Mutating a nanobody against a bacterial carrier domain-containing protein

The target, a bacterial carrier domain-containing protein: MGHAGRVRATFLDLVQTSDAAPPPDPFVRDIVDILRRVSRLPIEPTLDSELLADLGFDSLQVLELVGEIEDHFKITVPPNDLARVRTVAQVAAEVRALVATPERRA

The starting nanobody: QVQLVESGGGSVQAGGSLRLSCAASGRTSSIVATAWFRQAPGKERENVAVIVSSNGRTYYAESVKGRFTISRDNAKNTVYLQMNSLKPEDTAVYYCAAIDPDNNKNYLLDMFAYWGQGTQVTVSS

Predicted complex (target, then binder):
């Protein structure tokens, strides 16, 4: 019986059973708003949404997204940190880490 | 169908400056962004700076922020890296790379489809 897996479903179950989709993370809410502006398509991003494969972003839109994120969160994004992100959850995690790092505040 | 040629590398003492050039030829109007990468002996290649073609927005690695400046001359299809206050740890082969919108990948770093041959920068103490 794996110890690492026994609690993870509880949080997701609580979120998924809500009729409203309350964003428990204000970084995710703001990032979703930015995604909708950059996309120019009516998208409904989820944490697991892939920017390119699911949301239809191209490389220019990814660079536009990074610029909007920097402006909104007042951070500087190292280009290598975003090189490995693929999903909305990964973007949110990177933004949260940068905001928490005083050297990266703009 | 884009070709990139770097120039301007060389040897310099710590505290000195160099300017690298990346001349692009071919279908240069399709370039979305141009970047400088570097690879020091025994280390992985790292992105140093990026410039976006459409709006001129720039991004810098923390290790070079405030010392290096990326810029573009649209008339010459050339991107520059002005490197000031050079340190021995800046010693590396520097590569120019470019993103094309037709190169649709899952990760930003993998979007760089075109690469130059590299130019050596050596900073002695």
């Amino acid at each position: 019986m794996g110890h690492a897996g026994r609690v993870r479903a509880t949080f997701l179950d609580l979120v998924q059973t809500s009729d409203a989709a309350p964003p428990p993370d204000p970084f995710v809410r703001d990032i979703v708003d930015i995604l909708r502006r950059v996309s120019r398509l009516p998208i409904e991003p989820t944490l697991d949404s892939e920017l390119l494969a699911d949301l239809g972003f191209d490389s220019l839109q990814v660079l536009e997204l990074v610029g909007e994120i920097e402006d909104h969160f007042k951070i500087t994004v190292p280009p290598n940190d975003l090189a490995r992100v693929r999903t909305v959850a990964q973007v949110a995690a990177e933004v949260r880490a940068l905001v928490a790092t005083p050297e990266r505040r703009a | 169908q884009v070709q990139l040629v770097e120039s301007g590398g060389g040897s310099v003492q710590a505290g000195g400056s160099l300017r690298l050039s990346c001349a692009a030829s071919g279908r240069t109007s399709s370039i979305v962004a141009t970047a400088w990468f570097r690879q020091a002996p025994g280390k992985e290649r790292e992105n140093v700076a990026v410039i976006v073609s459409s709006n001129g927005r720039t991004y810098y690695a923390e290790s070079v922020k405030g010392r290096f400046t990326i810029s573009r001359d649209n008339a010459k299809n050339t991107v520059y890296l002005q490197m000031n206050s050079l340190k021995p740890e800046d010693t590396a082969v520097y590569y120019c790379a470019a993103i094309d919108p037709d190169n649709n990948k899952n990760y930003l770093l993998d979007m760089f489809a075109y690469w130059g041959q590299g130019t050596q920068v050596t900073v002695s103490s």

The site was largely helical, with hydrophobic target residues such as Leu52, Leu60, Leu63, Val66 and Pro79, and an acidic patch at Glu70 and Asp71. The nanobody's CDR1 rested on Leu60, its CDR2 ran from Leu63 to the acidic patch, and its CDR3 reached Leu52, Ser59 and the stretch from Ala83 to Arg86. Numbering is sequential along each chain, with no antibody scheme applied.

All structures and mutational effects here were computed, not measured. Each nanobody mutant was built on the baseline, the best design up to that point, and compared with it.

The mutant Val52→Leu/Tyr59→Arg/Asn104→Gln/Leu108→Thr was expected to be a weaker binder. Val52 in CDR2 and Leu108 in CDR3 had packed on target Leu63, and Tyr59 in CDR2 had hydrogen-bonded to the backbone of that helix, while Asn104 was peripheral. The mutant could not be placed reliably, and no single mutation could be blamed.

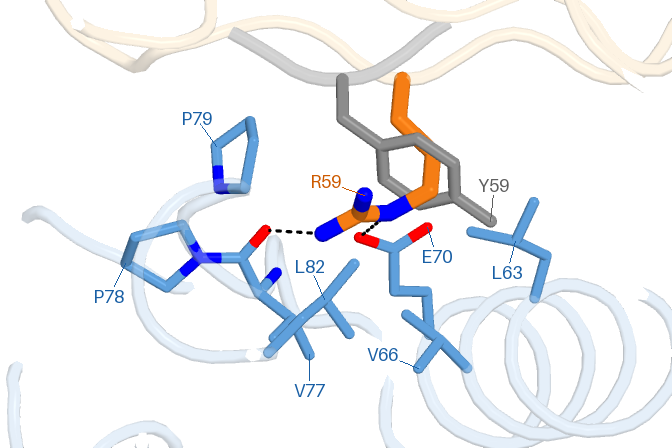
Tyr59→Arg near target Leu63, Val66 and Glu70, with the old side chain gray, the new one orange and target residues blue. Dashes in these pictures mark polar contacts in a single prediction; the description keeps to bonds found in a majority of the models.

For Val32→Leu/Pro101→Gln/Asn104→Ile/Met111→Leu, predicted binding was weaker. Val32 in CDR1 had rested on target Leu60, and Met111 in CDR3 on Leu52 and Ser59; the other two residues only grazed the surface around Ser59. No convincing complex emerged to show which change mattered.

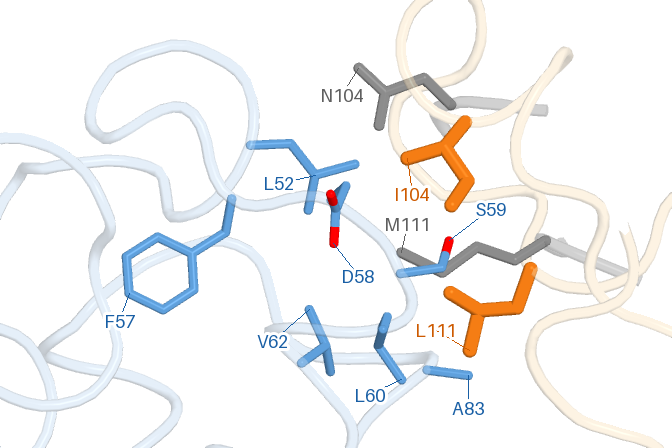
Met111→Leu and Asn104→Ile near target Leu52, Asp58 and Ser59.

Val32→Leu alone was predicted to be damaging. Valine's contact with target Leu60 gave way to an uncertain binding mode. Leucine is also hydrophobic, but it is longer and branches farther from the backbone, so shape probably mattered here.

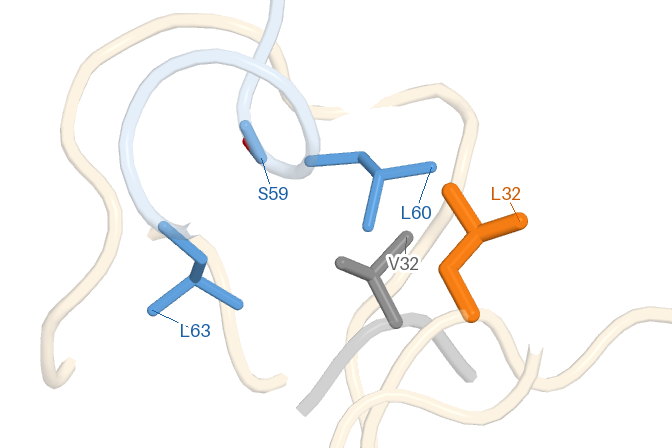
Val32→Leu beside target Ser59, Leu60 and Leu63.

With Leu108→Trp in CDR3, predicted binding became much stronger. Leucine had touched target Leu63 and Ala83, whereas tryptophan packed on Val62 and Leu82. Its broad ring probably filled this hydrophobic surface better, outweighing the contacts that binder Asn106 and Tyr107 lost with target Arg86 and Arg84, respectively. This mutant became the baseline.

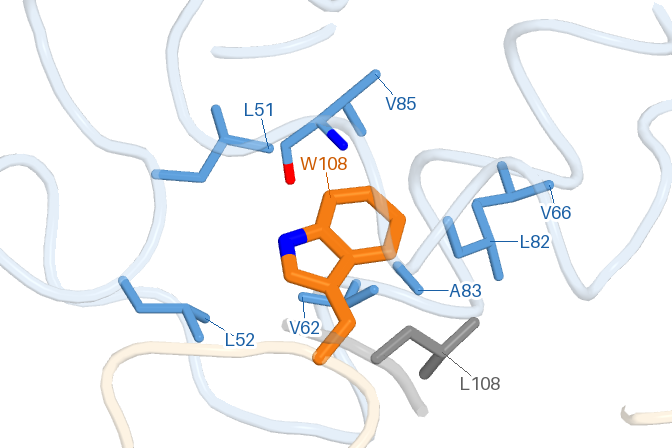
Leu108→Trp among target Val62, Leu82 and Ala83.

Val50→Tyr in CDR2 was expected to give a weaker binder. Valine had only brushed target Pro79, and tyrosine packed on both Pro79 and Leu63. However, binder Tyr107 lost its packing on target Arg86, and binder Met111 left target Leu52. The added bulk may have gained local contact at the expense of CDR3.

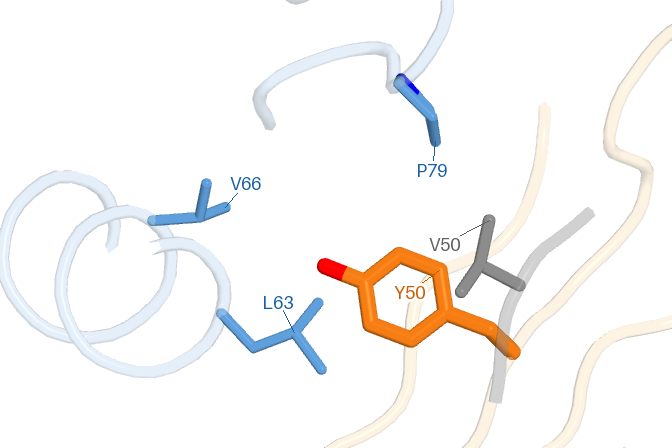
Val50→Tyr near target Leu63, Val66 and Pro79.

Arg57→Tyr/Leu109→Ile was predicted to be severely damaging. Arg57 in CDR2 had formed salt bridges with target Glu70 and Asp71, and Leu109 in CDR3 had packed on Ala83. The mutant had no dependable pose. Losing the positive charge was a plausible cause, although the isoleucine could have contributed.

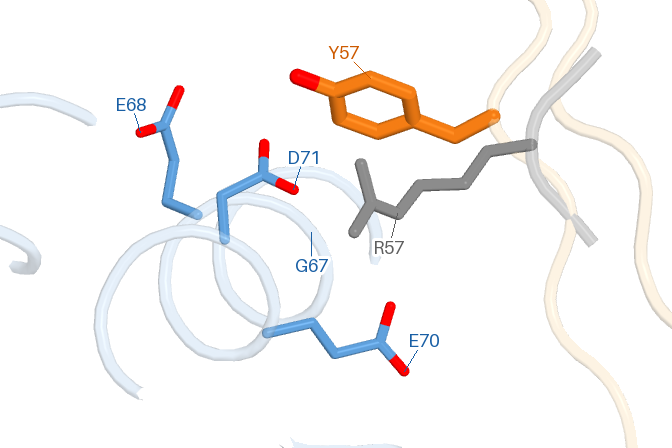
Arg57→Tyr beside target Gly67, Glu70 and Asp71.

The mutant Tyr59→Leu/Tyr107→Phe was expected to be a stronger binder. Leu59 kept tyrosine's packing on target Val66 and Pro79, while giving up the contact with Glu70 and the hydrogen bond to the Gly67 backbone. Phe107 in CDR3 still lay against target Arg86 but could no longer hydrogen-bond to it. Nonpolar packing apparently sufficed, though the contacts did not explain the gain or assign it to either mutation. Both were carried into the new baseline.

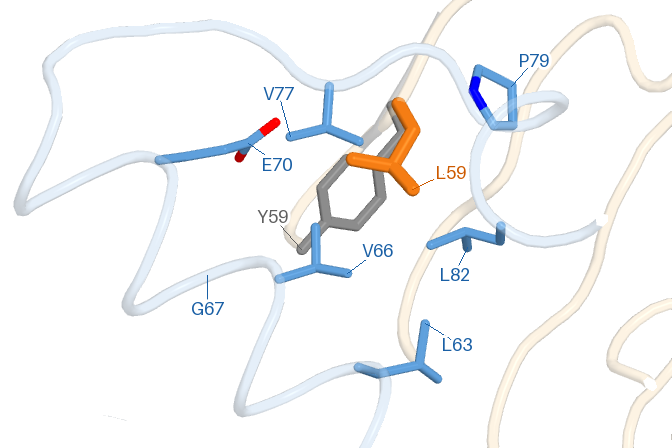
Tyr59→Leu near target Val66, Gly67, Glu70 and Pro79.

Predicted binding was far weaker for Ala33→Lys/Arg57→His, which could not be positioned with confidence. Ala33 in CDR1 had sat at the edge of target Leu63, an unpromising neighbor for a long, charged lysine. Histidine, short and mostly neutral, was unlikely to reproduce arginine's salt bridges with target Glu70 and Asp71. Either mutation could have been responsible.

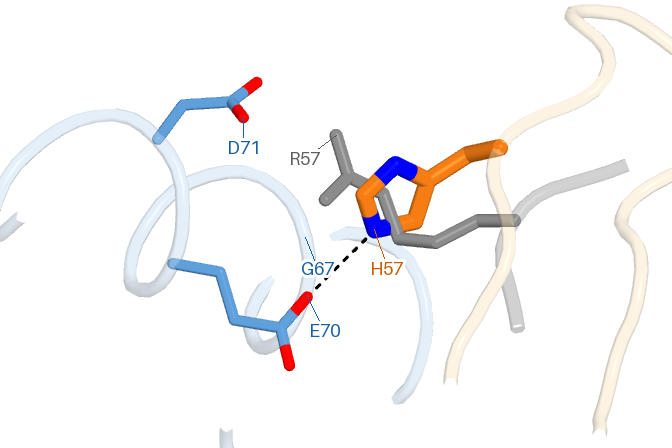
Arg57→His beside target Gly67, Glu70 and Asp71.

Val32→Phe/Asn106→Tyr was expected to be a much weaker binder. Phe32 still packed on target Leu60, and Tyr106 in CDR3 engaged Leu52 and Val62, where asparagine had made only glancing contact near Leu52. Meanwhile, binder Trp108 lost target Val62, and binder Tyr60 lost a backbone hydrogen bond to target Arg104. The new tyrosine may have competed with the tryptophan, but its effect could not be separated from that of Phe32.

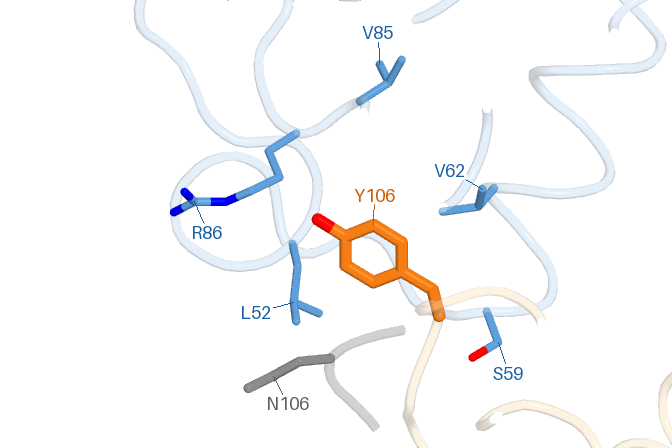
Asn106→Tyr near target Leu52, Val62 and Arg86, with the old binder superimposed on the new pose.

Leu59→Tyr/Phe107→Tyr/Trp108→Tyr/Met111→Ile was predicted to be highly damaging, and its placement was unresolved. It restored both earlier tyrosines, shrank the ring that had covered target Val62, Leu63 and Leu82, and put a branched residue where methionine had met Leu52 and Ser59. Several packing contacts were thus altered at once, leaving the cause open.

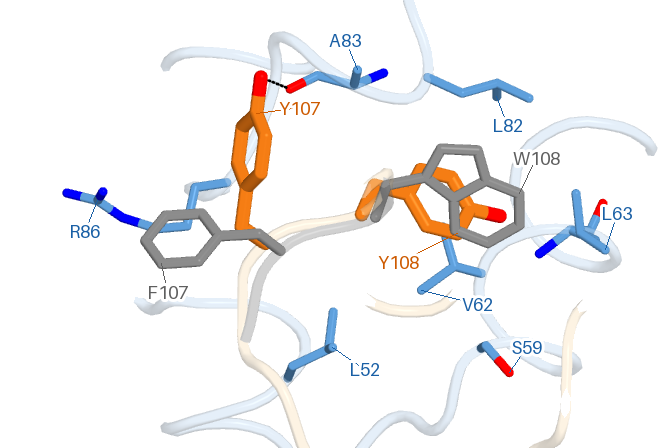
Trp108→Tyr and Phe107→Tyr near target Val62, Leu63, Leu82 and Arg86.

The CDR3 mutant Ile99→Met/Lys105→Gly/Leu109→Phe/Asp110→Gly was predicted to be advantageous. Met99 packed on target Ser59 and Leu63, whereas isoleucine had just grazed Ser59. Phe109 reached target Ala83, which leucine no longer held steadily in the baseline. The glycines made little or no contact, but may have let the loop settle differently. Binder Val32 and Ala33 now packed on target Leu63, and binder Asp100 gained a backbone hydrogen bond to Ser59, although binder Phe107 and Met111 lost target Arg86 and Leu52, respectively. All four mutations entered the baseline.

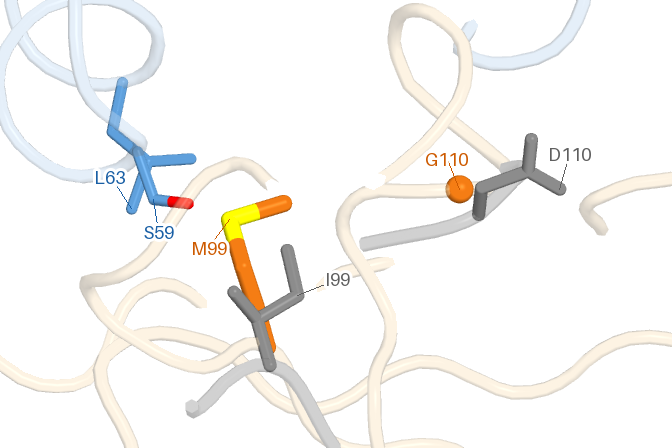
Ile99→Met and Asp110→Gly, shown with target Ser59 and Leu63.

The reversion Met99→Ile weakened predicted binding. Isoleucine scarcely reached target Ser59 and Leu63, and the backbone hydrogen bond from binder Asp100 disappeared. Binder Phe107 also lost target Leu51, while Trp108 exchanged Val62 for Ala83. This single mutation showed that methionine contributed in its own right, probably through its longer, flexible side chain.

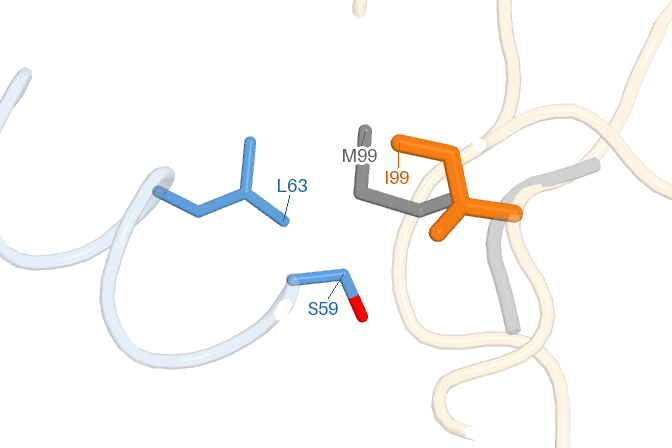
Met99→Ile beside target Ser59 and Leu63.

Leu59→Tyr/Asn103→Lys was expected to be a weaker binder. Tyrosine regained contact with target Glu70, but binder Val50 lost Pro79. In CDR3, Asn103 had hydrogen-bonded to the backbone of target Phe57 and packed on Asp58; lysine made no stable contact, despite that nearby negative charge. A short polar side chain may have fitted better, although the tyrosine could also have cost binding.

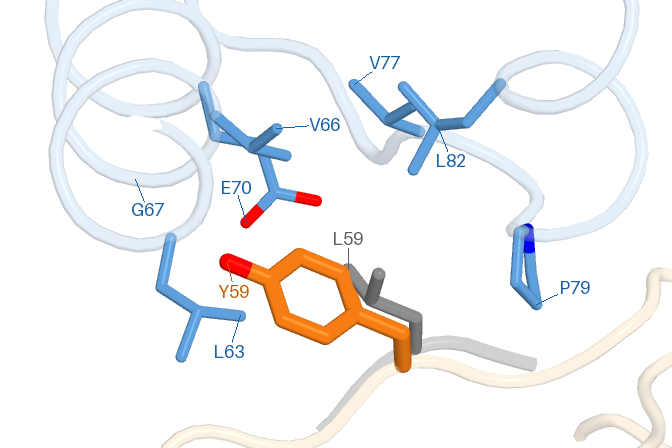
Leu59→Tyr near target Val66, Glu70 and Pro79.

For Trp108→Pro/Phe109→Ser, predicted binding was much weaker. Tryptophan had packed on target Val62, Leu63 and Leu82 and hydrogen-bonded to the Pro79 backbone, whereas proline touched only Asn80. Serine lost phenylalanine's hold on Ala83. The nanobody shifted, drawing its Val32 and Ala33 off target Leu63, and new contacts elsewhere did not compensate. Together, the two rings probably anchored the loop.

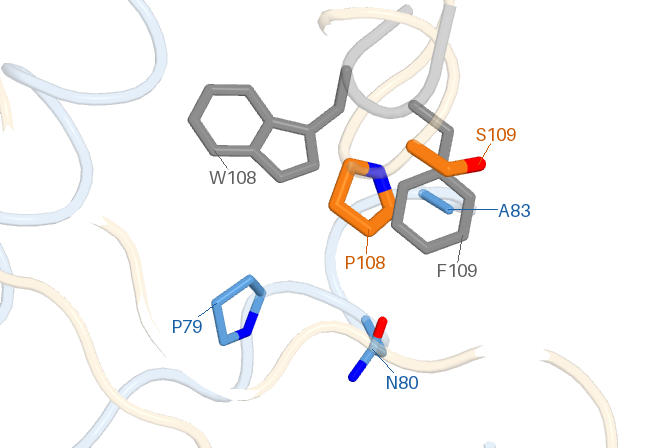
Trp108→Pro and Phe109→Ser near target Pro79, Asn80 and Ala83, with the old binder superimposed on the new pose.

Ala33→Val was predicted to be very damaging. Alanine had by now packed against target Leu63, and with valine no credible binding mode was found. The space probably admitted little more than a methyl group, consistent with the earlier mutant containing Lys33.

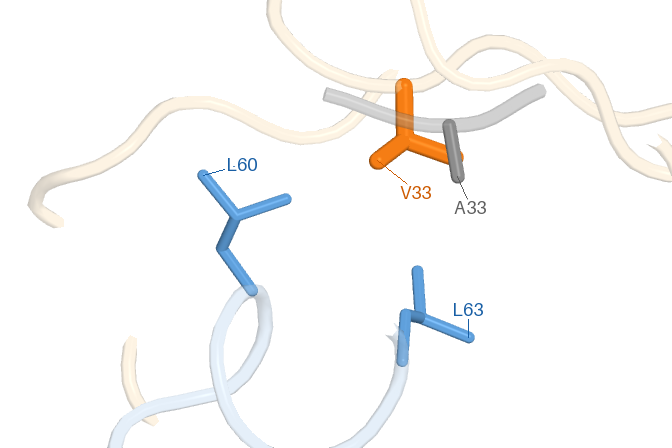
Ala33→Val beside target Leu60 and Leu63.

Met111→Val was expected to make a far weaker binder. Methionine had spanned target Ser59 and Val62, but valine reached only Ser59. CDR1 also lost its packing on target Leu60 and Leu63. A long, unbranched side chain seemed to help seat both loops, in keeping with the earlier mutants containing Leu111 or Ile111.

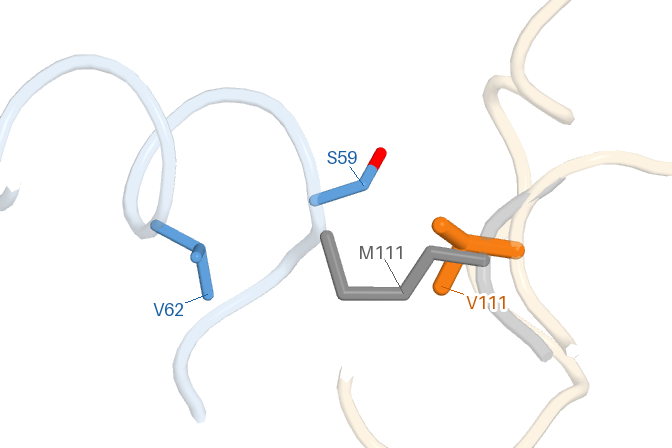
Met111→Val beside target Ser59 and Val62.

The best design overall carried Tyr59→Leu/Ile99→Met/Lys105→Gly/Tyr107→Phe/Leu108→Trp/Leu109→Phe/Asp110→Gly. Its interface was modelled with confidence, and it was expected to be a much stronger binder than the starting nanobody.

Its sequence: QVQLVESGGGSVQAGGSLRLSCAASGRTSSIVATAWFRQAPGKERENVAVIVSSNGRTLYAESVKGRFTISRDNAKNTVYLQMNSLKPEDTAVYYCAAMDPDNNGNFWFGMFAYWGQGTQVTVSS

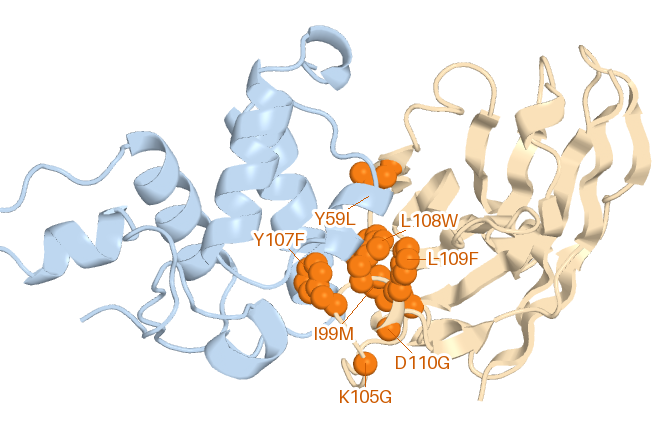
The final complex, with the target pale blue, the binder pale orange and side chains that differ from the start as orange spheres.

The predictions favored close hydrophobic coverage of the target around Val62, Leu63 and Leu82. The clearest evidence supported a large aromatic side chain at binder position 108 and long, flexible methionines at 99 and 111, beside target Ser59. Small side chains were preferred at binder Val32, Ala33 and Val50, facing target Leu60, Leu63 and Pro79.

Other preferences rested on combined mutations and were less certain. Binder Phe107 lay against target Leu51, Leu52, Val62, Leu82 and Val85, binder Phe109 against Ala83, and binder Leu59 against Val66 and Pro79. At the polar margins, the predictions favored binder Arg57 opposite target Glu70 and Asp71, and binder Asn103 at the Phe57 backbone. They argued against enlarging positions 32, 33 or 50, replacing the methionines with shorter branched residues, stripping the aromatic rings from CDR3, or removing the positive charge at position 57.